Editing a minibinder against a Pvc16 N-terminal domain-containing protein

The target is a Pvc16 N-terminal domain-containing protein from Xanthomonadaceae.

Target sequence: MSSDQLIAVATDALRGLMQAAVPPATAVVVGPPSPEGEELSGLSVHLYRIAVLPLVRAVPVLGNDGRRKRPELGLQLDYLISGLGGEALEELGLLGAALQALTDSPVRERQRLPELLSQPDRLSTVSPGTLTIQWRVLDMPADQMSGIWLASRMRQRGGVFCRAEAVWQAVRE

Starting binder: SEEEAIVKGFAKILRRARRAKRRGNPKSLAFLLKYLRSPHMKRVFKTLSKKDRKEITRGFRRVYGQ

A model of the two together, with the target as the first chain:
């Protein structure tokens, strides 16, 4: 039983959601904004924080055997989506498309994930079970935004902060 | 057309890769070539006509300096 690919799958899914919102040959890359000095029109999807969600039930579940809980994992994944340094209005248009996509498609269940993935086989390595990913845009305090941009070694500019909450629960044996 | 936009997109990235090579910026060049060879971009490439695929392939050759 393995859930070790879940962070990678969730990140690839967000990349795919962003790629679907922009033209097919527009670059959408996973990774921090790069100081390589190329001003490419595109988006980066940068994971800057990983946390484990507390999975809390309002009422204890006395399932089929009354005492056994299925393995489960909840992840909170925080991302900065930003331009790659291309033409300013074009990049603002790409950021607008990103916001629209996050607003329009805030939830994705496991059966709908392969269409977002660049590597759908990675999802197959996640043990069978339910998987739901929810995205939402974050309203970041200004000092938190500044800290994340500074850690990226980039001057602060337009970006979209969002959170993916990925909840996986194994099937019963 | 959609195919014309895709070809222009590839051409734009390939022009940036040539620039990175001329400027002696191997990290930027490696980044751009890695993106062009990503699973997503391979799938997009396969949607193109034979003529357009040949044009893009010529662009790759110019980056590598045949």
């Amino acid at each position: 039983m393995s859930s070790d690919q879940l962070i990678a799958v969730a990140t690839d899914a967000l990349r795919g959601l962003m790629q679907a919102a922009v033209p097919p040959a527009t670059a959408v890359v996973v990774g921090p904004p790069s100081p390589e000095g190329e001003e490419l029109s595109g988006l980066s999807v940068h994971l800057y924080r990983i946390a484990v969600l507390p999975l809390v039930r309002a009422v204890p579940v006395l399932g089929n055997d009354g005492r056994r809980k299925r393995p489960e994992l909840g992840l909170q994944l925080d991302y900065l989506i930003s331009g790659l340094g291309g033409e300013a209005l074009e990049e603002l248009g790409l950021l607008g498309a990103a916001l629209q996509a996050l607003t329009d498609s805030p939830v994705r269940e496991r059966q709908r994930l392969p269409e977002l993935l660049s590597q759908p086989d990675r999802l197959s390595t996640v043990s069978p079970g339910t998987l739901t990913i929810q995205w939402r845009v974050l309203d970041m305090p200004a000092d938190q935004m500044s800290g994340i941009w500074l850690a990226s070694r980039m001057r602060q500019r337009g970006g979209v902060f969002c959170r993916a909450e990925a909840v996986w629960q194994a099937v019963r044996e | 057309s959609e195919e014309e936009a895709i070809v222009k997109g590839f051409a734009k990235i390939l022009r940036r890769a040539r620039r990175a090579k001329r400027r002696g910026n191997p990290k930027s060049l490696a980044f751009l070539l890695k993106y062009l060879r990503s699973p997503h971009m391979k799938r997009v490439f396969k949607t193109l006509s034979k003529k357009d695929r040949k044009e893009i392939t010529r662009g790759f050759r110019r980056v590598y300096g045949q």

Every structure and outcome here is a model's prediction, not an experimental measurement.

Problem: In binder helix 1, Arg19 grazes target Glu39 and Ala20 makes no steady contact. Would the R19P, A20D variant bind better or worse than the template, meaning the best design so far (initially the starting binder)?

Solution: Far worse, by prediction. No reliable pose emerges, perhaps because proline disrupts the helix. The template changes only when a trial improves on it.

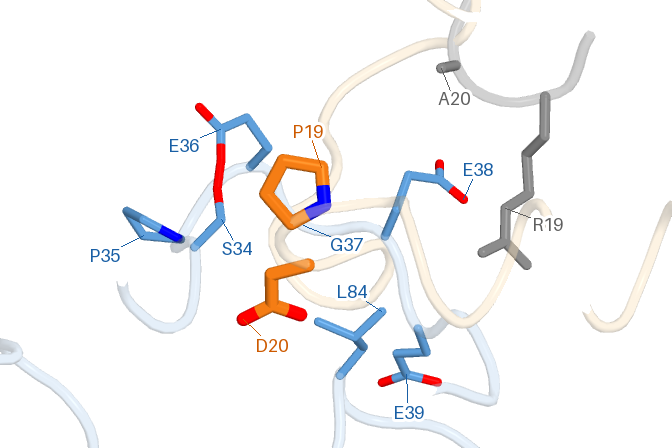
R19P and A20D overlaid on the template near target Glu39, with old side chains gray, new ones orange and target residues blue. Only one of the repeated predictions is pictured each time, with dashes for its possible hydrogen bonds; only those that persist from model to model count as bonds in the text.

Problem: Binder Gly9 and Phe10 in helix 1 brush target Ala25, while the binder's loop residue Asn25 has no steady partner. How do G9V, F10M and N25L change binding?

Solution: They sharply erode predicted binding. Placement becomes uncertain, and valine may crowd a spot where glycine fits.

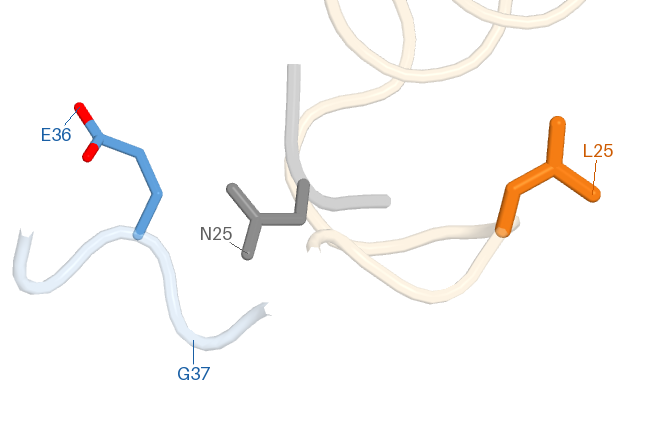
N25L overlaid on the template near target Glu36 and Gly37.

Problem: Binder Asn25 lacks a steady contact, and Arg43 in helix 3 hydrogen-bonds to the backbone of target Ser118. Do N25R and R43Q hurt binding?

Solution: No, they are predicted to be essentially neutral. Arg25 forms a salt bridge with target Glu39 while Gln43 disengages, so gain and loss may cancel.

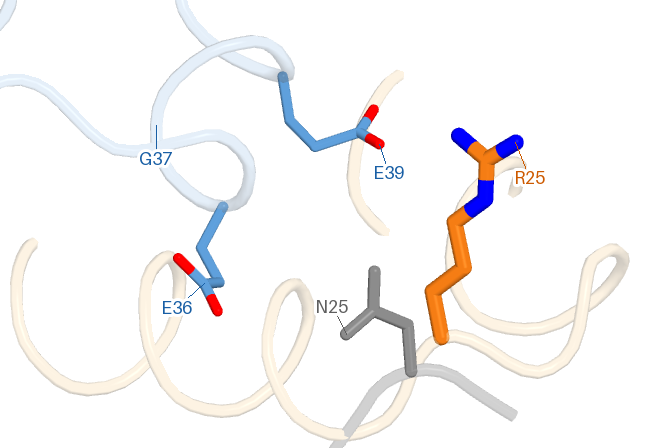
N25R near target Glu36, Gly37 and Glu39.

Problem: Binder Ile6 in helix 1 rests on target Pro24, and Phe31 in helix 2 on target Val29. What is the likely effect of I6G with F31L?

Solution: Likely a loss in binding. The pose is uncertain, plausibly because both edits shrink nonpolar side chains that hold the binder in place.

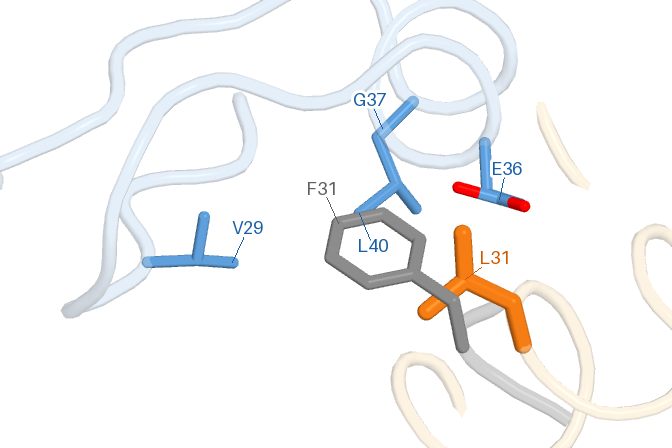
F31L near target Val29 and Leu40.

Problem: In binder helix 2, Ser28 touches target Glu36 and Glu38, while Tyr35 lies against target Ala27 and Val29 and hydrogen-bonds to the target's Thr26 backbone. Is S28A with Y35Q predicted to improve on the template?

Solution: Yes, and both edits carry forward. Ala28 just reaches target Gly37, and Gln35 keeps tyrosine's packing without its hydrogen bond. Binder Phe10 settles on target Ala25 as binder Val44 leaves target Pro24. Smaller side chains may let the binder seat differently, though the contacts do not clearly explain the gain.

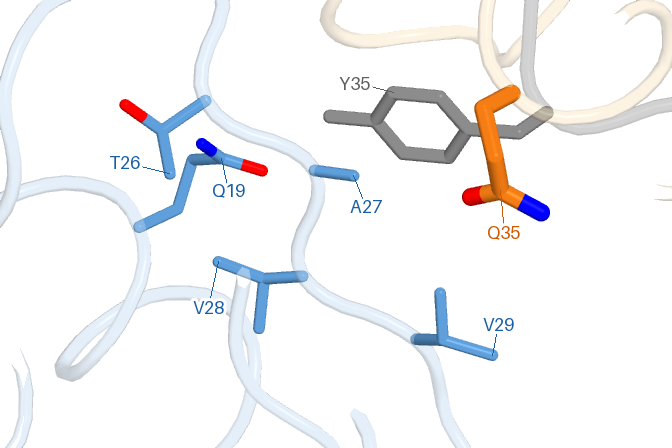
Y35Q near target Thr26, Ala27 and Val29.

Problem: Binder Phe10 meets target Ala25, Pro26 in helix 2 has no steady partner, and His40 in helix 3 presses against and hydrogen-bonds to target Gln19. Do F10M, P26M and H40N make a better, worse or equivalent binder?

Solution: A worse predicted binder. Met10 scarcely reaches target Ala25, Met26 stays unengaged, and Asn40 keeps the packing but not the hydrogen bond. Binder Gln35 also leaves target Val29. These small losses probably add up.

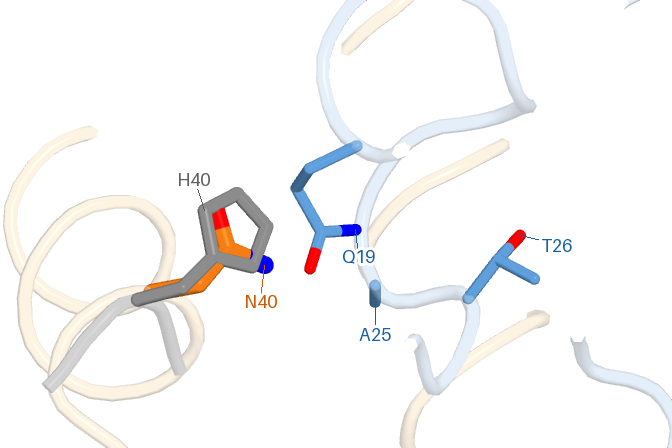
H40N near target Gln19.

Problem: Binder Lys12 in helix 1 forms a salt bridge with target Glu90, Leu32 in helix 2 contacts target Leu40, and Pro39 in helix 3 meets target Ser118. Would the K12M, L32F, P39L variant bind better or worse?

Solution: Worse, the model predicts. Met12 touches target Leu40, Phe32 meets target Gly37 and Leu40, and Leu39 stays on target Ser118. Extra packing appears elsewhere but may not repay the lost salt bridge.

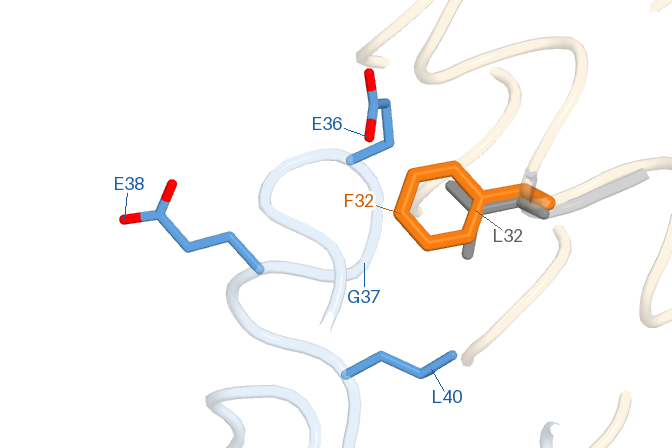
L32F near target Gly37 and Leu40.

Problem: Binder Phe10 sits on target Ala25, and binder Phe31 on target Val29 and Leu84. How do F10Y and F31N change binding?

Solution: Predicted binding falls steeply. No dependable pose remains, and the small, polar asparagine probably suits that nonpolar patch poorly.

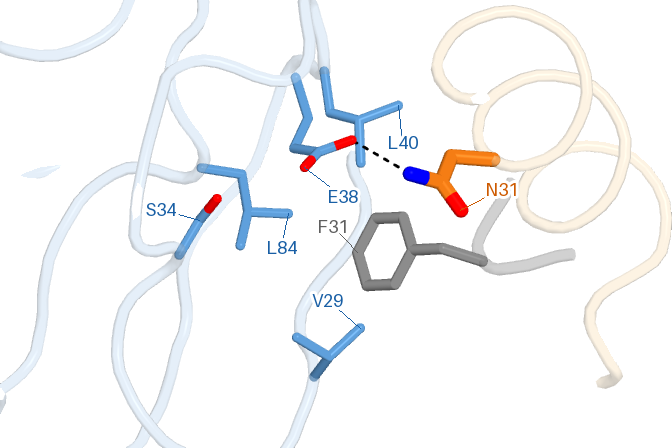
F31N near target Val29 and Leu84.

Problem: Binder Leu32 leans on target Leu40, and binder His40 hydrogen-bonds to target Gln19. Do L32E and H40I hurt binding?

Solution: Yes, modelled binding suffers badly, leaving no trustworthy pose. Glutamate brings charge against a leucine, and isoleucine's side chain cannot hydrogen-bond, so either could be responsible.

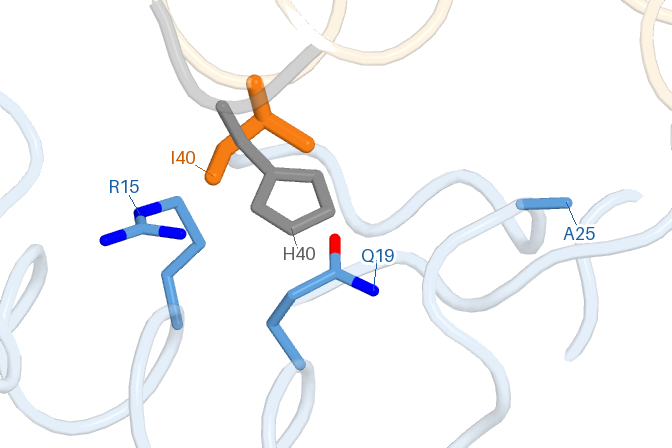
H40I near target Arg15 and Gln19.

Problem: Binder Gly9 skims target Ala25, Arg16 in helix 1 hydrogen-bonds to the backbone of target Glu39, and binder Leu32 touches target Leu40. What is the likely effect of G9I, R16N and L32D?

Solution: Likely a large loss in binding. The binder finds no convincing position. Aspartate near the target's acidic stretch could contribute, as could crowding by Ile9.

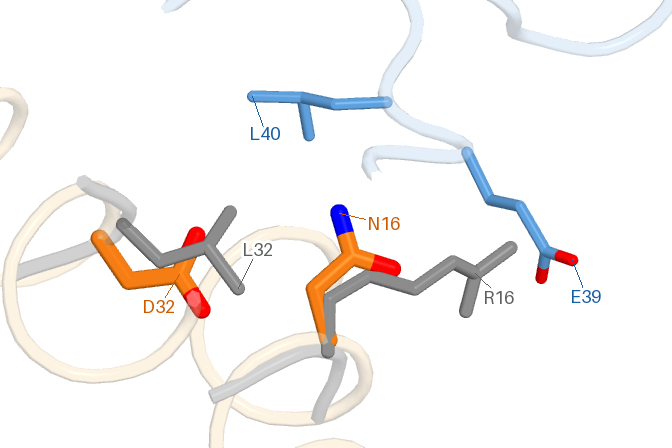
R16N and L32D overlaid on the template near target Glu39 and Leu40.

Problem: Binder Ile6 contacts target Pro24, and Met41 in helix 3 contacts target Ala25. Is I6F with M41V predicted to be an improvement?

Solution: No, a long step backward, with the pose unresolved. Both replacements are nonpolar, which suggests that shape also matters against this target loop.

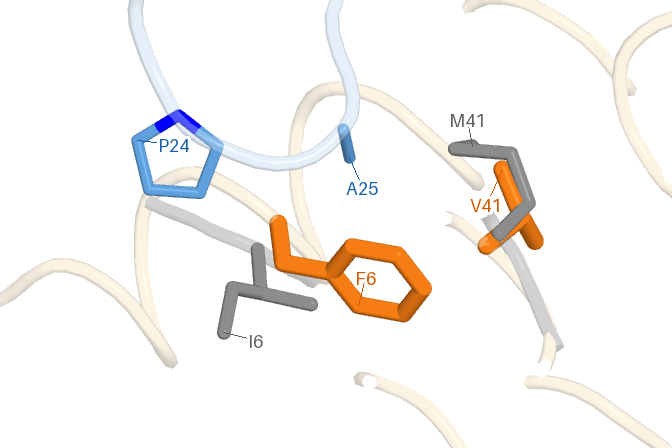
I6F and M41V overlaid on the template near target Pro24 and Ala25.

Problem: Binder Arg16 bonds to the target's Glu39 backbone, and binder Met41 rests on target Ala25. Is the R16Y, M41Y variant better, worse or equivalent?

Solution: Worse, as computed. Tyr16 lies against target Glu39 and Leu40, while Tyr41 touches target Ala25 and Ala27 and hydrogen-bonds to their backbones. Binder Val44 regains target Pro24, but binder Gln35 loses target Ala27. These contacts do not readily explain the decline.

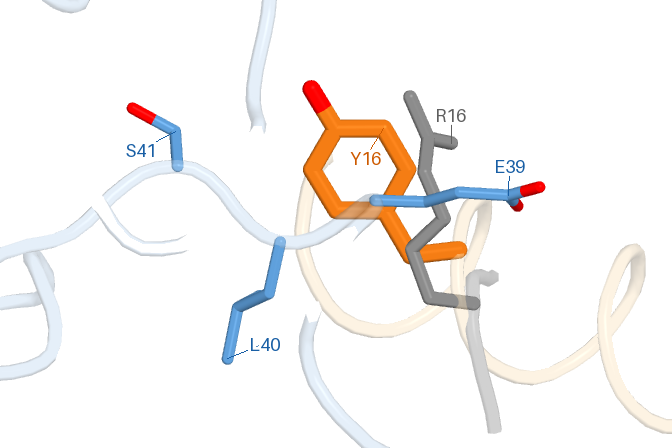
R16Y near target Glu39 and Leu40.

Problem: Binder Ala5 in helix 1 has no steady contact, and binder Gln35 lies on target Ala27 and Val29. Would the A5F, Q35E variant bind better or worse?

Solution: It is expected to bind worse. Phe5 finds no partner, and Glu35 retains only target Ala27. A charge may be unwelcome on this nonpolar surface.

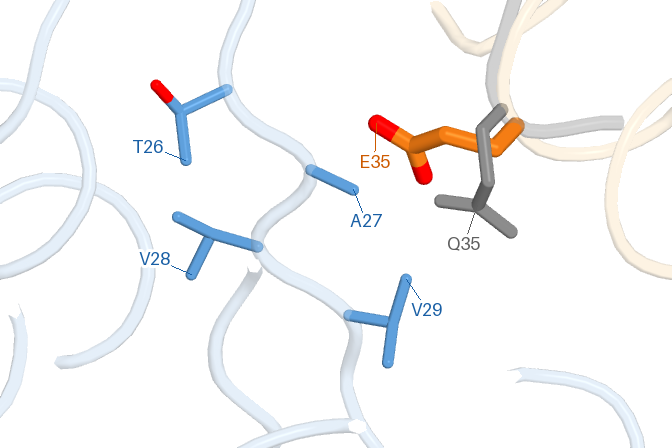
Q35E near target Ala27 and Val29.

Problem: Binder Glu2 in helix 1 grazes target Pro24, binder Arg16 bonds to the target's Glu39 backbone, and binder Phe31 covers target Val29 and Leu84. How do E2I, R16H and F31H change binding?

Solution: They severely weaken predicted binding, and no clear pose survives. His31 keeps a ring but may be too polar to replace phenylalanine.

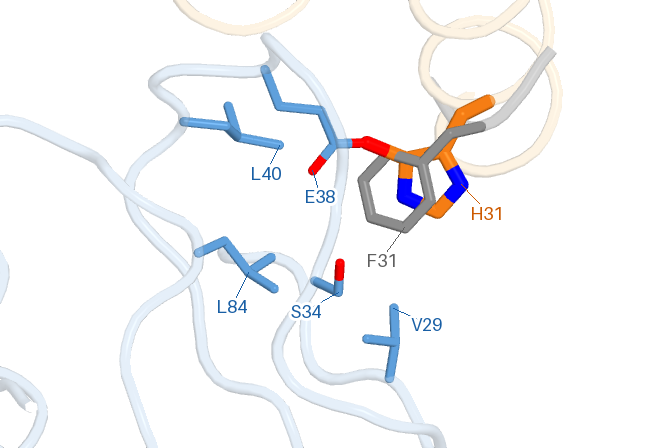
F31H near target Val29 and Leu84.

Problem: In this template, binder Arg19 forms a salt bridge with target Glu39, and binder Phe31 contacts target Val29 and Leu84. Do R19K and F31M hurt binding?

Solution: Yes, predicted binding suffers. Lys19 hardly reaches target Glu39, and Met31 shifts to target Glu36, Gly37 and Leu40. Despite new packing elsewhere, binder Arg16, Gln35 and Pro39 lose contacts, suggesting a less favorable seating.

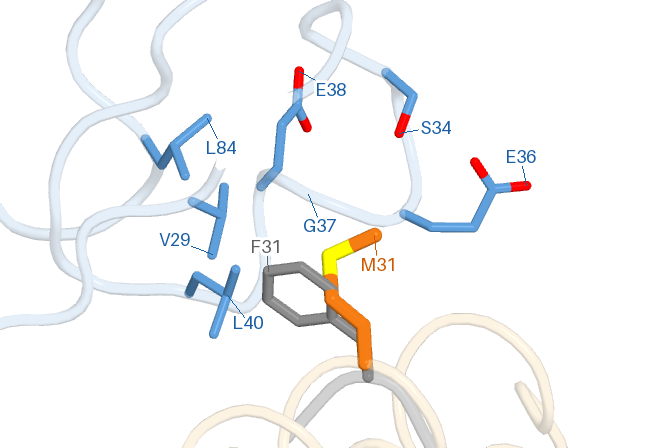
F31M near target Val29, Glu36, Gly37 and Leu40.

Problem: Binder Glu2 brushes target Pro24, binder Arg16 bonds to the target's Glu39 backbone, and Glu55 in binder helix 4 has no steady partner. What is the likely effect of E2Y, R16A and E55K?

Solution: Likely a gain in binding, and all three join the template. Tyr2 and binder Ala5 settle against target Pro24, while Ala16 and Lys55 make no steady contact. Binder Arg23 gains a salt bridge to target Glu39 and binder Ala28 meets target Glu36, though binder Gln35 leaves target Val29. The ring against proline and the new bridge may outweigh the lost hydrogen bond.

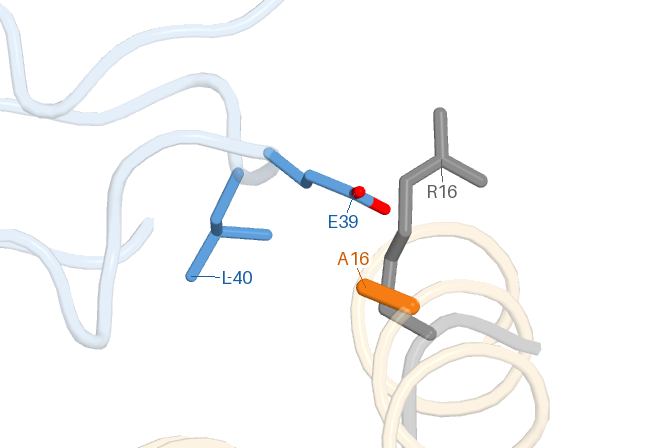
R16A near target Glu39 and Leu40.

Problem: Binder Leu32 touches target Leu40, and binder Pro39 touches target Ser118. Is L32I with P39D predicted to improve on the template?

Solution: Yes, and both edits are kept. Ile32 and Asp39 retain the same partners, while binder Lys12 gains packing against target Glu90, and binder Ala16 against target Glu39 and Leu40. Helix 1 may fit more closely, though neither edit can be credited alone.

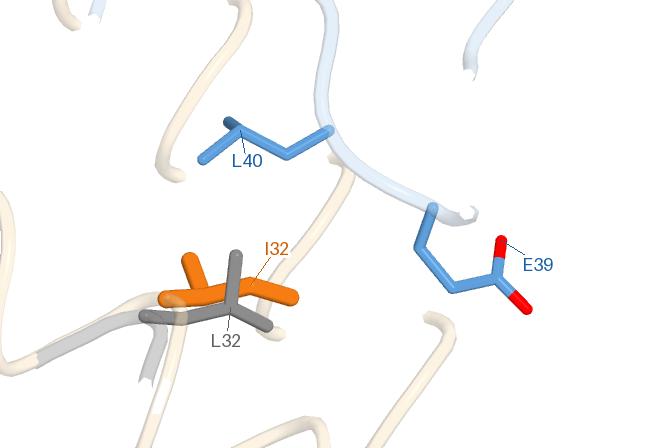
L32I near target Glu39 and Leu40.

Problem: Binder Tyr2 rests on target Pro24, and binder Asp39 on target Ser118. Is the Y2F, D39T variant better, worse or equivalent?

Solution: Equivalent in prediction, so the template stands. Both contacts persist, suggesting that neither the tyrosine hydroxyl nor the aspartate charge is essential.

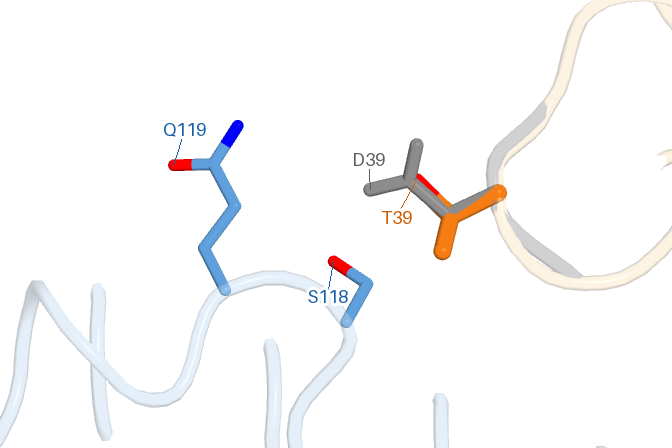
D39T near target Ser118 and Gln119.

The best design carries E2Y, R16A, S28A, L32I, Y35Q, P39D and E55K. It is predicted to bind far better than the start, with a confidently modelled interface.

Final binder: SYEEAIVKGFAKILRAARRAKRRGNPKALAFILKQLRSDHMKRVFKTLSKKDRKKITRGFRRVYGQ

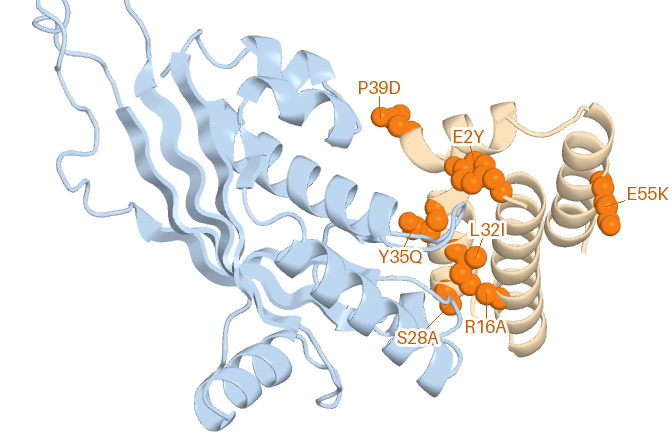
The final complex, with the target pale blue, the binder pale orange and side chains that differ from the start as orange spheres.

Because every trial combines edits, preferences at single positions are inferences. The predictions favor nonpolar cover for target Pro24 and Ala25, supplied by an aromatic ring at binder position 2 with Ile6, Phe10 and Met41. They also favor binder Phe31 against target Val29 and Leu84, an aliphatic Ile32 and small Ala16 against target Leu40, and a neutral Gln35 against target Ala27. Around these, they favor binder His40 hydrogen-bonding to target Gln19, and salt bridges from binder Lys12 to target Glu90 and from binder Arg19 and Arg23 to target Glu39.

On the binder, the predictions disfavor replacing Phe31, acids at positions 32 or 35, branched side chains at 9, resizing 6 or 41, and proline at 19.